A glycine, with no side chain to cover its backbone, lay in the middle of a helical site on the target, a DUF4351 domain-containing protein from Cyanophyceae. The binder was a 69-residue minibinder that met this site with two helices. The structures and binding effects described here were computed, not measured.

Target sequence: MVVLRESPWYQEILKEGLQQGLQQGLQQGQMQIVMRQLSRRLGEIPLDLRQQIEGLSEAEIDELLEASLTRFESLQDLRTWLTQANR

Starting binder: SILTEEQKRRILEPIEQAMERLFEELDEAVAKLKAVGSGEEAERLARQIKRILTDLIILAALQIFVENQ

The predicted pose of the binder on its target:
Amino acid sequence: MVVLRESPWYQEILKEGLQQGLQQGLQQGQMQIVMRQLSRRLGEIPLDLRQQIEGLSEAEIDELLEASLTRFESLQDLRTWLTQANR
Amino acid sequence: SILTEEQKRRILEPIEQAMERLFEELDEAVAKLKAVGSGEEAERLARQIKRILTDLIILAALQIFVENQ
Repeated sequence: MVVLRESPWYQEILKEGLQQGLQQGLQQGQMQIVMRQLSRRLGEIPLDLRQQIEGLSEAEIDELLEASLTRFESLQDLRTWLTQANR
Repeated sequence: SILTEEQKRRILEPIEQAMERLFEELDEAVAKLKAVGSGEEAERLARQIKRILTDLIILAALQIFVENQ
């Protein structure tokens, strides 16, 4: 008698579910970190800019996080950057 | 839900403290990188910054996971 939890196909489903949960968490974590970094540098981020950032791809969020380390001195710099990303 | 609110707080508090320390380290590494500009020390600092950001992202993901339990 084969116990369901020991079957190879059940174990593969569990592995895929754990990996998918981690992938989604890392994407959400990335967004949280970029928002925290921007807020630490620039103060409270206006709702319109937060909504634009939430719509960016993972690659664009990576670029934004890198830019936020050294290039932004004001909210206007962020707004300009986001205008260029939407192009 | 799997965790009580008290259990979540006990797990989340050390995570938040670690993230606060990592943001402080990030600020310091970025300031040093700006001062150095280029060269082997700048490359070392860039790698350190990448490690700090990776750790922050992982901790944020873990924080979100715990909050959803």

Each trial altered the incumbent, the best design up to that point. Changed residues belong to the binder, and the partners they touch belong to the target.

## Trial 1: Ala60

The binder received tyrosine in place of Ala60, which sat on helix 2 against Gly29, Gln32 and Ile33. What followed for predicted binding was severe impairment. No reliable complex emerged, probably because the ring could not fit where a methyl group had rested close to the target's backbone.

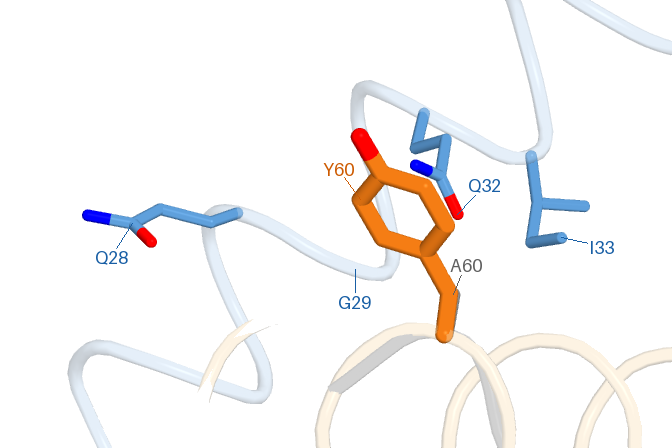
Tyrosine (orange) in place of Ala60 (gray), overlaid on the earlier pose beside target Gln28, Gly29, Gln32 and Ile33 (blue). Here and below, any dashes link polar atoms that lie close in one sampled model; some don't hold up in repeat predictions, and the text doesn't count them.

## Trial 2: Glu20, Glu24, Leu56, Ile57

Helix 1 took methionine in place of Glu20, which grazed Arg36, and phenylalanine in place of Glu24, which had no steady partner. Helix 2 took lysine in place of Leu56 and glycine in place of Ile57; both had touched Ile33, and Ile57 also Gln30. When these were introduced, the modelled complex was far weaker, with no settled arrangement. Stripping hydrophobic cover from target Ile33 was a plausible cause, though no change was isolated.

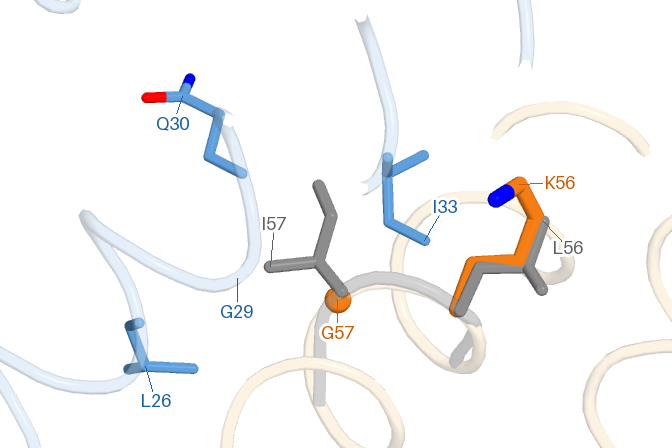
Glycine in place of Ile57 and lysine in place of Leu56, overlaid on the earlier pose near target Gln30 and Ile33.

## Trial 3: Val30

Tryptophan went in place of Val30, a helix 1 residue resting on Leu69. With it installed, the design proved an inferior binder in prediction. The indole reached Arg41, Ser68 and Leu69, and binder Lys50 met Leu69, but binder Leu26 left that leucine and binder Glu16 lost its salt bridge to Arg36. The extra bulk may have shifted helix 1.

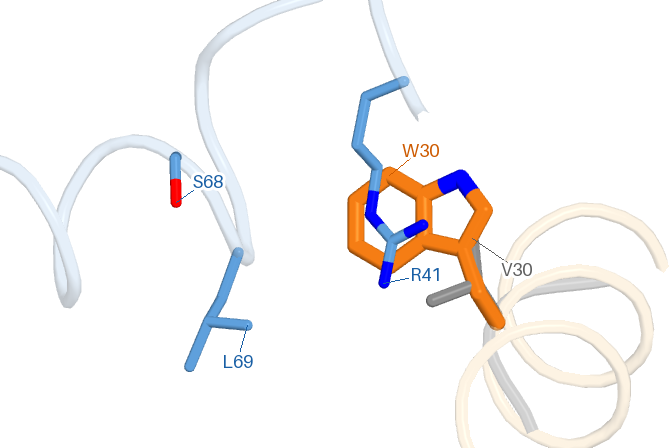
Tryptophan in place of Val30 beside target Arg41, Ser68 and Leu69, with the old binder overlaid on the new pose.

## Trial 4: Leu56

Methionine in place of Leu56, which leaned on Ile33, had no appreciable effect on predicted binding. It kept that contact, and binder Met19 also settled against Ile33. One hydrophobic side chain apparently stood in for another.

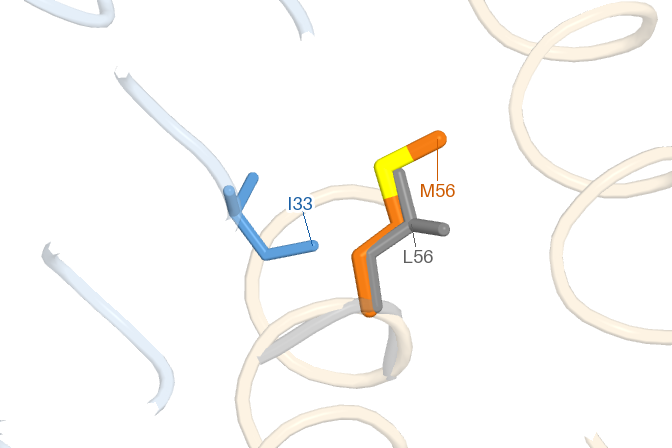
Methionine in place of Leu56 beside target Ile33, with the old binder overlaid on the new pose.

## Trial 5: Gln63

The binder was given glutamate in place of Gln63, which brushed Gln32 from helix 2. The computed result was no net effect on binding. Glu63 formed a salt bridge with Arg36, perhaps worth little because binder Glu16 already paired with that arginine.

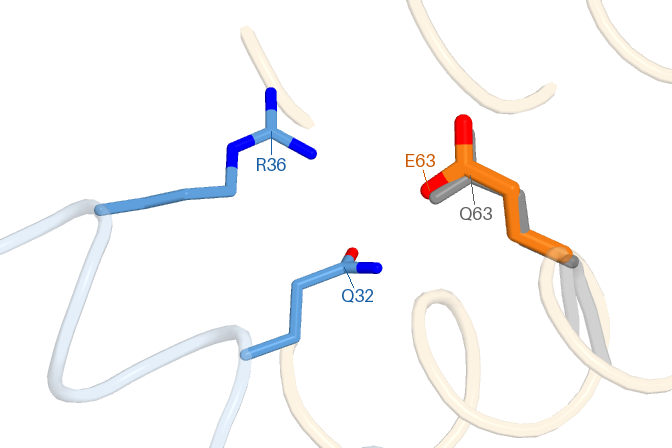
Glutamate in place of Gln63, with target Gln32 and Arg36.

## Trial 6: Phe23

Tyrosine went in place of Phe23, whose ring lay along Arg36 and Arg40 from helix 1. When it was introduced, the predicted complex was weaker. The ring kept both partners, but binder Glu16 lost its bridge to Arg36. The added hydroxyl may have disturbed how that arginine sat.

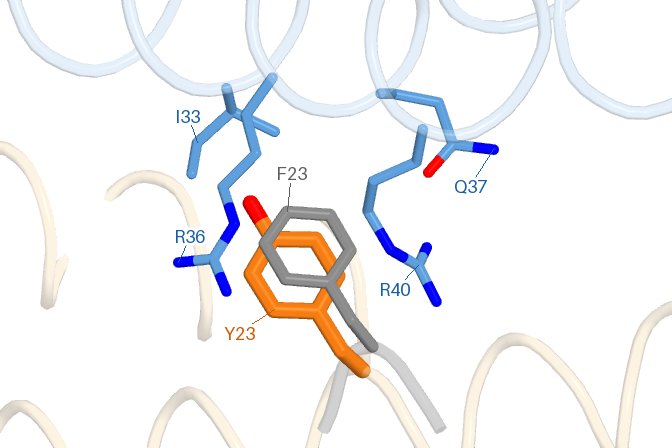
Tyrosine in place of Phe23, among target Ile33, Arg36, Gln37 and Arg40.

## Trial 7: Val30, Lys34, Gln63, Ile64

This trial put isoleucine in place of Val30 (on Leu69), arginine in place of Lys34 (on Thr70, near Arg41), histidine in place of Gln63 (grazing Gln32) and alanine in place of Ile64 (on Gln28). With these installed, the design was predicted to be a far inferior binder. Ile30 still touched Leu69, and Arg34 hydrogen-bonded to the Thr70 backbone while remaining near the like-charged Arg41. His63 had no steady partner, Ala64 scarcely reached Gln28, and binder Glu16 and Leu26 lost their contacts. The lost interactions probably outweighed the gains, though no single change could be blamed.

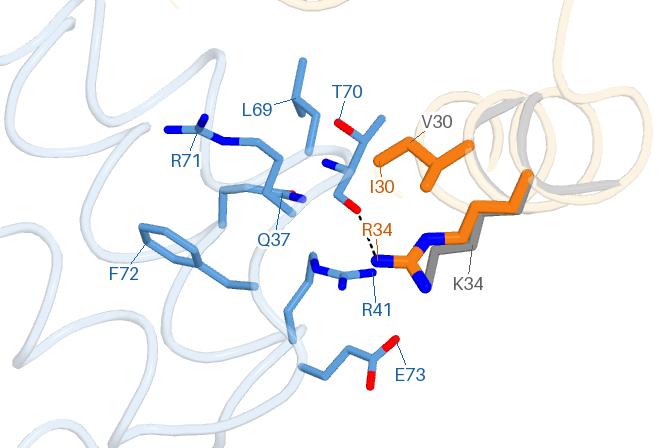
Arginine in place of Lys34 and isoleucine in place of Val30 near target Arg41, Leu69 and Thr70, with the old binder overlaid on the new pose.

## Trial 8: Met19, Asp27, Ala60, Ala61

Helix 1 received tryptophan in place of Met19, which skimmed Gln32, Ile33 and Arg36, and proline in place of Asp27, which formed a salt bridge with Arg40. Helix 2 received serine in place of Ala60, over Gly29, and valine in place of Ala61, on target Gly25 and Leu26. Together they greatly impaired modelled binding. Trp19 pressed closer to its neighbours, but Pro27 could not pair with Arg40, Ser60 hydrogen-bonded to Gln32 while leaving Ile33, and Val61 lost Gly25. Proline's strain on a helix and crowding near the glycines may both have contributed.

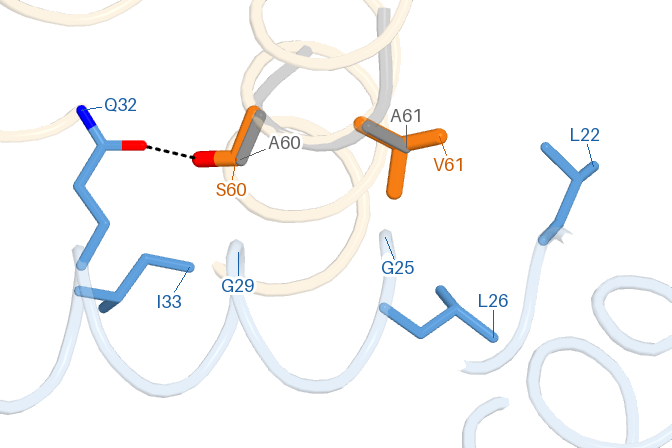
Serine in place of Ala60 and valine in place of Ala61 near target Gly25, Leu26, Gly29 and Gln32, with the old binder overlaid on the new pose.

## Trial 9: Asp27, Lys34, Leu56, Ala60

The changes were glutamate in place of Asp27 (paired with Arg40), aspartate in place of Lys34 (on Thr70), tyrosine in place of Leu56 (on Ile33) and lysine in place of Ala60 (over Gly29). What followed was a large predicted loss of binding, with no dependable placement on the target. A long, charged side chain at position 60 was a likely contributor, given the earlier result with tyrosine there.

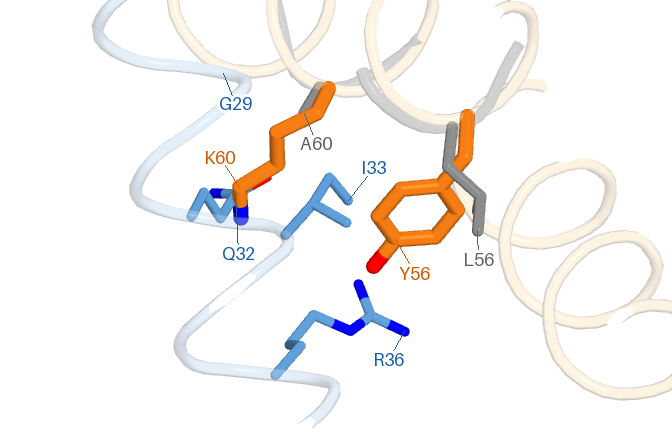
Lysine in place of Ala60 and tyrosine in place of Leu56, overlaid on the earlier pose near target Gly29, Gln32, Ile33 and Arg36.

## Trial 10: Ala60

When threonine was introduced in place of Ala60, against Gly29, Gln32 and Ile33, the computed complex was weaker. Threonine retained those partners, and binder Ile64 gained Gln32, so the contacts alone did not explain the loss. Even a small branched side chain may have been too much here.

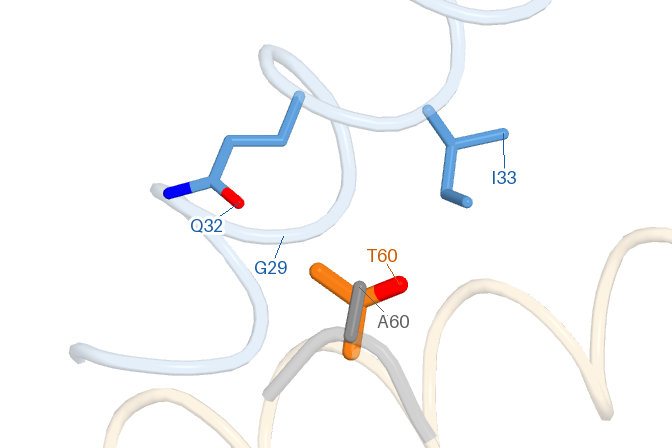
Threonine in place of Ala60, with target Gly29, Gln32 and Ile33.

## Trial 11: Lys50

Arginine went in place of Lys50, a helix 2 residue with no lasting target contact. With it installed, the design proved a superior binder in prediction and became the incumbent. Arg50 formed salt bridges with Asp62 and Glu66, probably because its broad guanidinium group could span acids a helical turn apart. Elsewhere, binder Arg21 met Met1 and binder Leu62 met Tyr10.

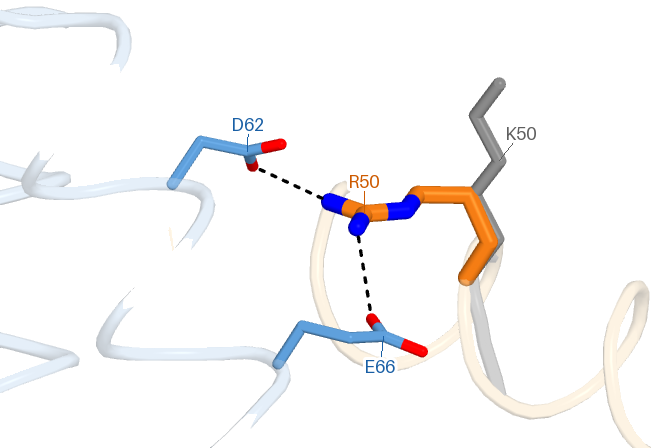
Arginine in place of Lys50 beside target Asp62 and Glu66, with the old binder overlaid on the new pose.

## Trial 12: Gln7, Met19, Glu20, Asp55

Glutamate went in place of Gln7 and aspartate in place of Glu20, neither of which steadily touched the target in the incumbent. With them came isoleucine in place of Met19, which skimmed Gln32, Ile33 and Arg36, and threonine in place of Asp55, then paired with Arg5. The set improved predicted binding, and all four were carried forward. Asp20 formed a salt bridge with Arg36, Ile19 only grazed that arginine, and Glu7 and Thr55 had no steady partners. Outlying contacts with target Met1, Leu4 and Gln20 also disappeared. The new bridge was a plausible source of the gain, but it was never tested alone.

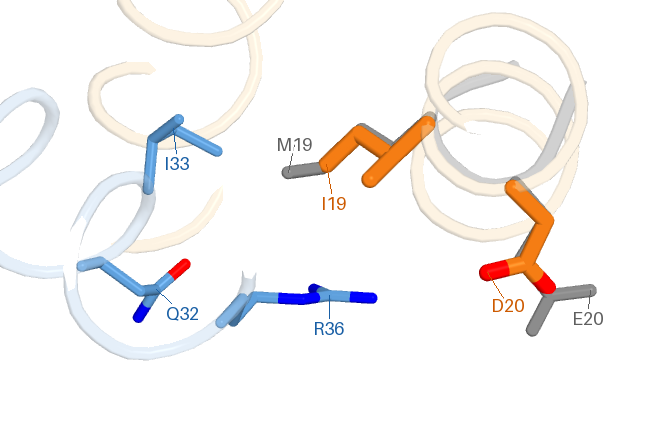
Isoleucine in place of Met19 and aspartate in place of Glu20, with target Gln32, Ile33 and Arg36.

## Trial 13: Leu56

The new incumbent was given methionine in place of Leu56, still on Ile33. No net effect on modelled binding followed, and leucine stayed. Methionine again held the contact, suggesting that either side chain covered Ile33 adequately.

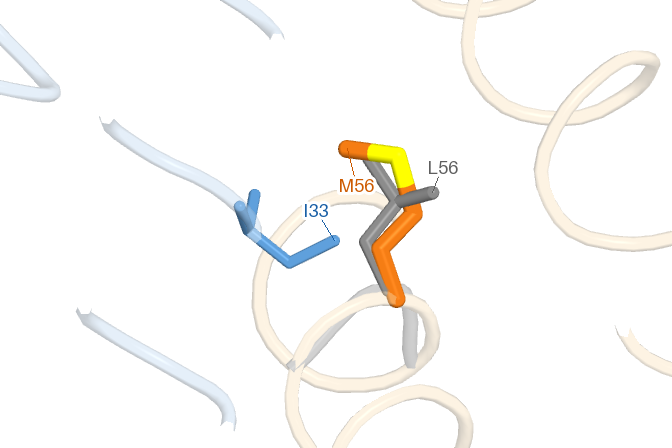
Methionine in place of Leu56, with target Ile33.

## Trial 14: Ala18

Valine went in place of Ala18, on helix 1 with no steady target partner. The predicted complex was essentially no different. Valine made no lasting contact either, which probably explained the indifference.

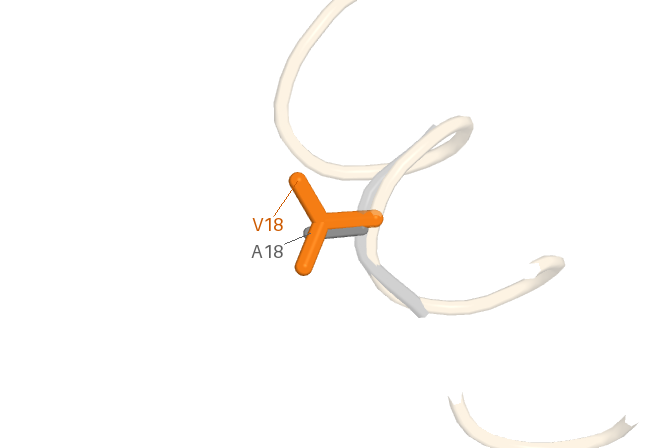
Valine in place of Ala18, with no target residue near enough to draw.

## Trial 15: Glu67

With glutamine installed in place of Glu67, a helix 2 residue that did not engage the target, the design was computed to be a roughly equivalent binder. Gln67 also found no partner, so the charge there seemed to matter little.

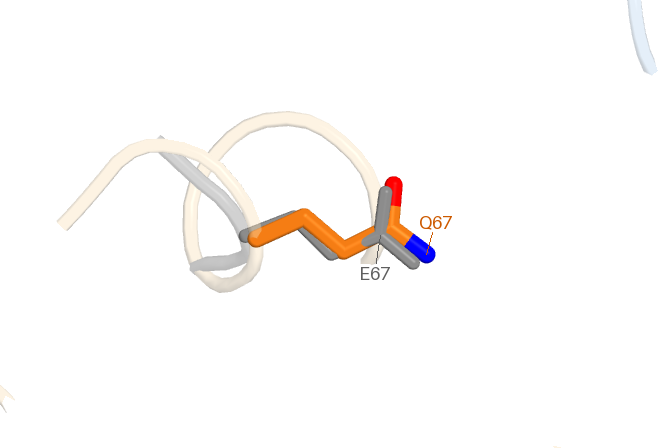
Glutamine in place of Glu67, with no target residue close enough to show.

## Trial 16: Leu53, Ala60, Ala61, Ile64

Helix 2 took phenylalanine in place of Leu53 (on Leu65 and Leu69), leucine in place of Ala60 (over Gly29), phenylalanine in place of Ala61 (on target Leu26) and leucine in place of Ile64 (on Gln28). These severely impaired predicted binding and left no credible docked structure. The combined bulk probably held the helices apart, however hydrophobic it was.

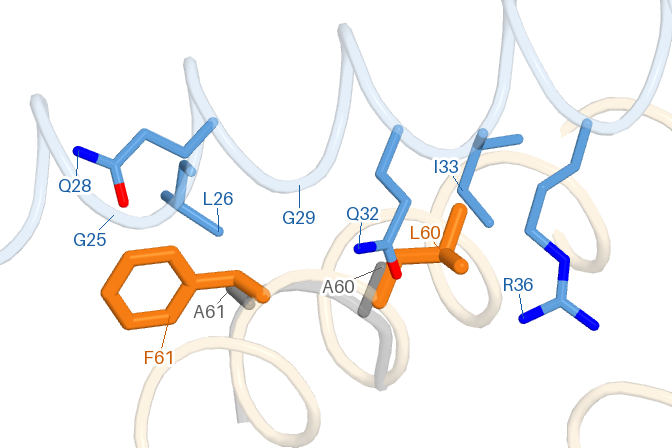
Phenylalanine in place of Ala61 and leucine in place of Ala60, overlaid on the earlier pose near target Gly25, Leu26, Gly29 and Ile33.

## Trial 17: Phe23, Val30, Leu53, Ala61

The binder received leucine in place of Phe23 (on Ile33, Arg36, Gln37 and Arg40), leucine in place of Val30 (on Leu69), alanine in place of Leu53 (on Leu65 and Leu69) and phenylalanine in place of Ala61 (on target Leu26). What followed for computed binding was a steep decline. The new contacts could not be established. Shrinking positions 23 and 53 may have left gaps, while the ring at 61 may have crowded the target.

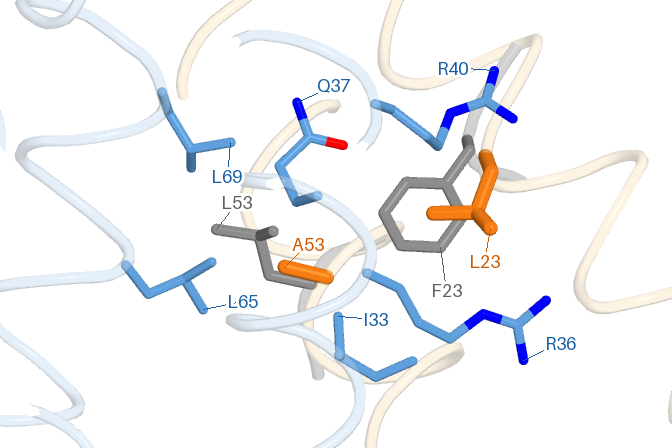
Leucine in place of Phe23 and alanine in place of Leu53, with target Ile33, Arg36, Arg40, Leu65 and Leu69.

## Trial 18: Glu16, Val30, Ile57, Ala61

This trial put tryptophan in place of Glu16 (paired with Arg36), alanine in place of Val30 (on Leu69), valine in place of Ile57 (on Gln30 and Ile33) and leucine in place of Ala61 (on target Leu26). When these were introduced, the modelled complex was much weaker. Trp16 had no steady partner, although the other new residues all touched the target. Binder Lys34 traded Thr70 for a salt bridge with Glu73, binder Leu53 left Leu69, and binder Ala60 left Gln32. The lost bridge to Arg36 and a shift forced by Leu61 were possible causes that could not be separated.

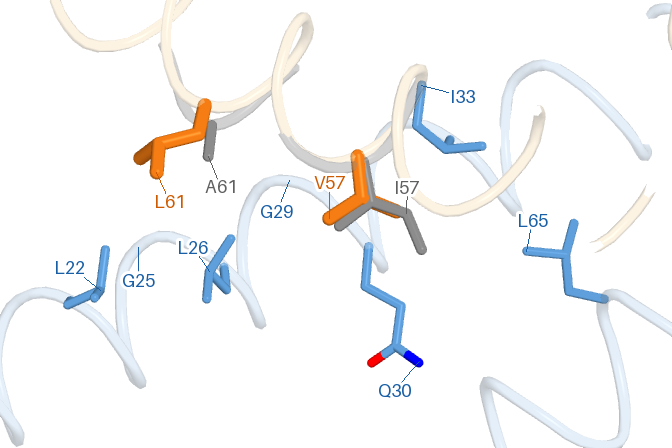
Valine in place of Ile57 and leucine in place of Ala61, with target Gly25, Leu26, Gln30 and Ile33.

## The design and the site

The best design by prediction came from trial 12. It carried arginine in place of Lys50, glutamate in place of Gln7, isoleucine in place of Met19, aspartate in place of Glu20 and threonine in place of Asp55. Its interface was modelled with confidence, and it was expected to bind better than the starting design.

Final binder: SILTEEEKRRILEPIEQAIDRLFEELDEAVAKLKAVGSGEEAERLARQIRRILTTLIILAALQIFVENQ

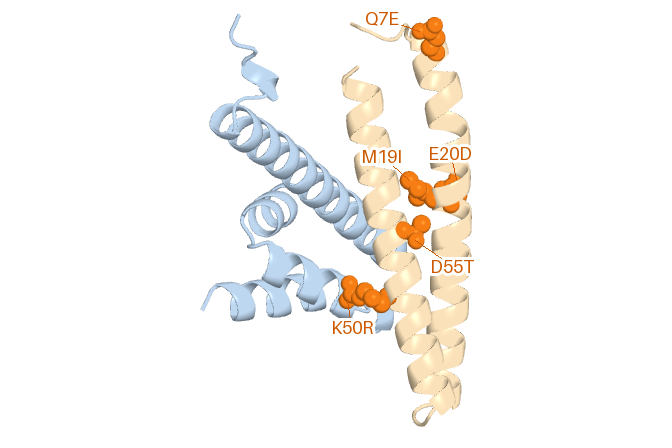
The whole final complex, with the target pale blue, the binder pale orange and side chains that differ from the start as orange spheres.

The predictions favored a close-fitting hydrophobic face bordered by complementary charges. On the binder, that meant alanine at 60 over target Gly29, and probably at 61, although that position was only enlarged alongside other changes. Leucine or methionine at 56, with Ile57, covered target Ile33, while binder Leu26, Val30 and Leu53 gathered around target Leu69 and binder Ile64 rested on Gln28. Phenylalanine was preferred to tyrosine at 23. At the edges, binder acids at 16, 20 and 27 met target Arg36 and Arg40, and arginine at 50, the only change to improve predicted binding by itself, met target Asp62 and Glu66. The predictions disfavored larger side chains at 60, tryptophan at 30, and combinations that trimmed the hydrophobic face or removed the acids at 16 or 27.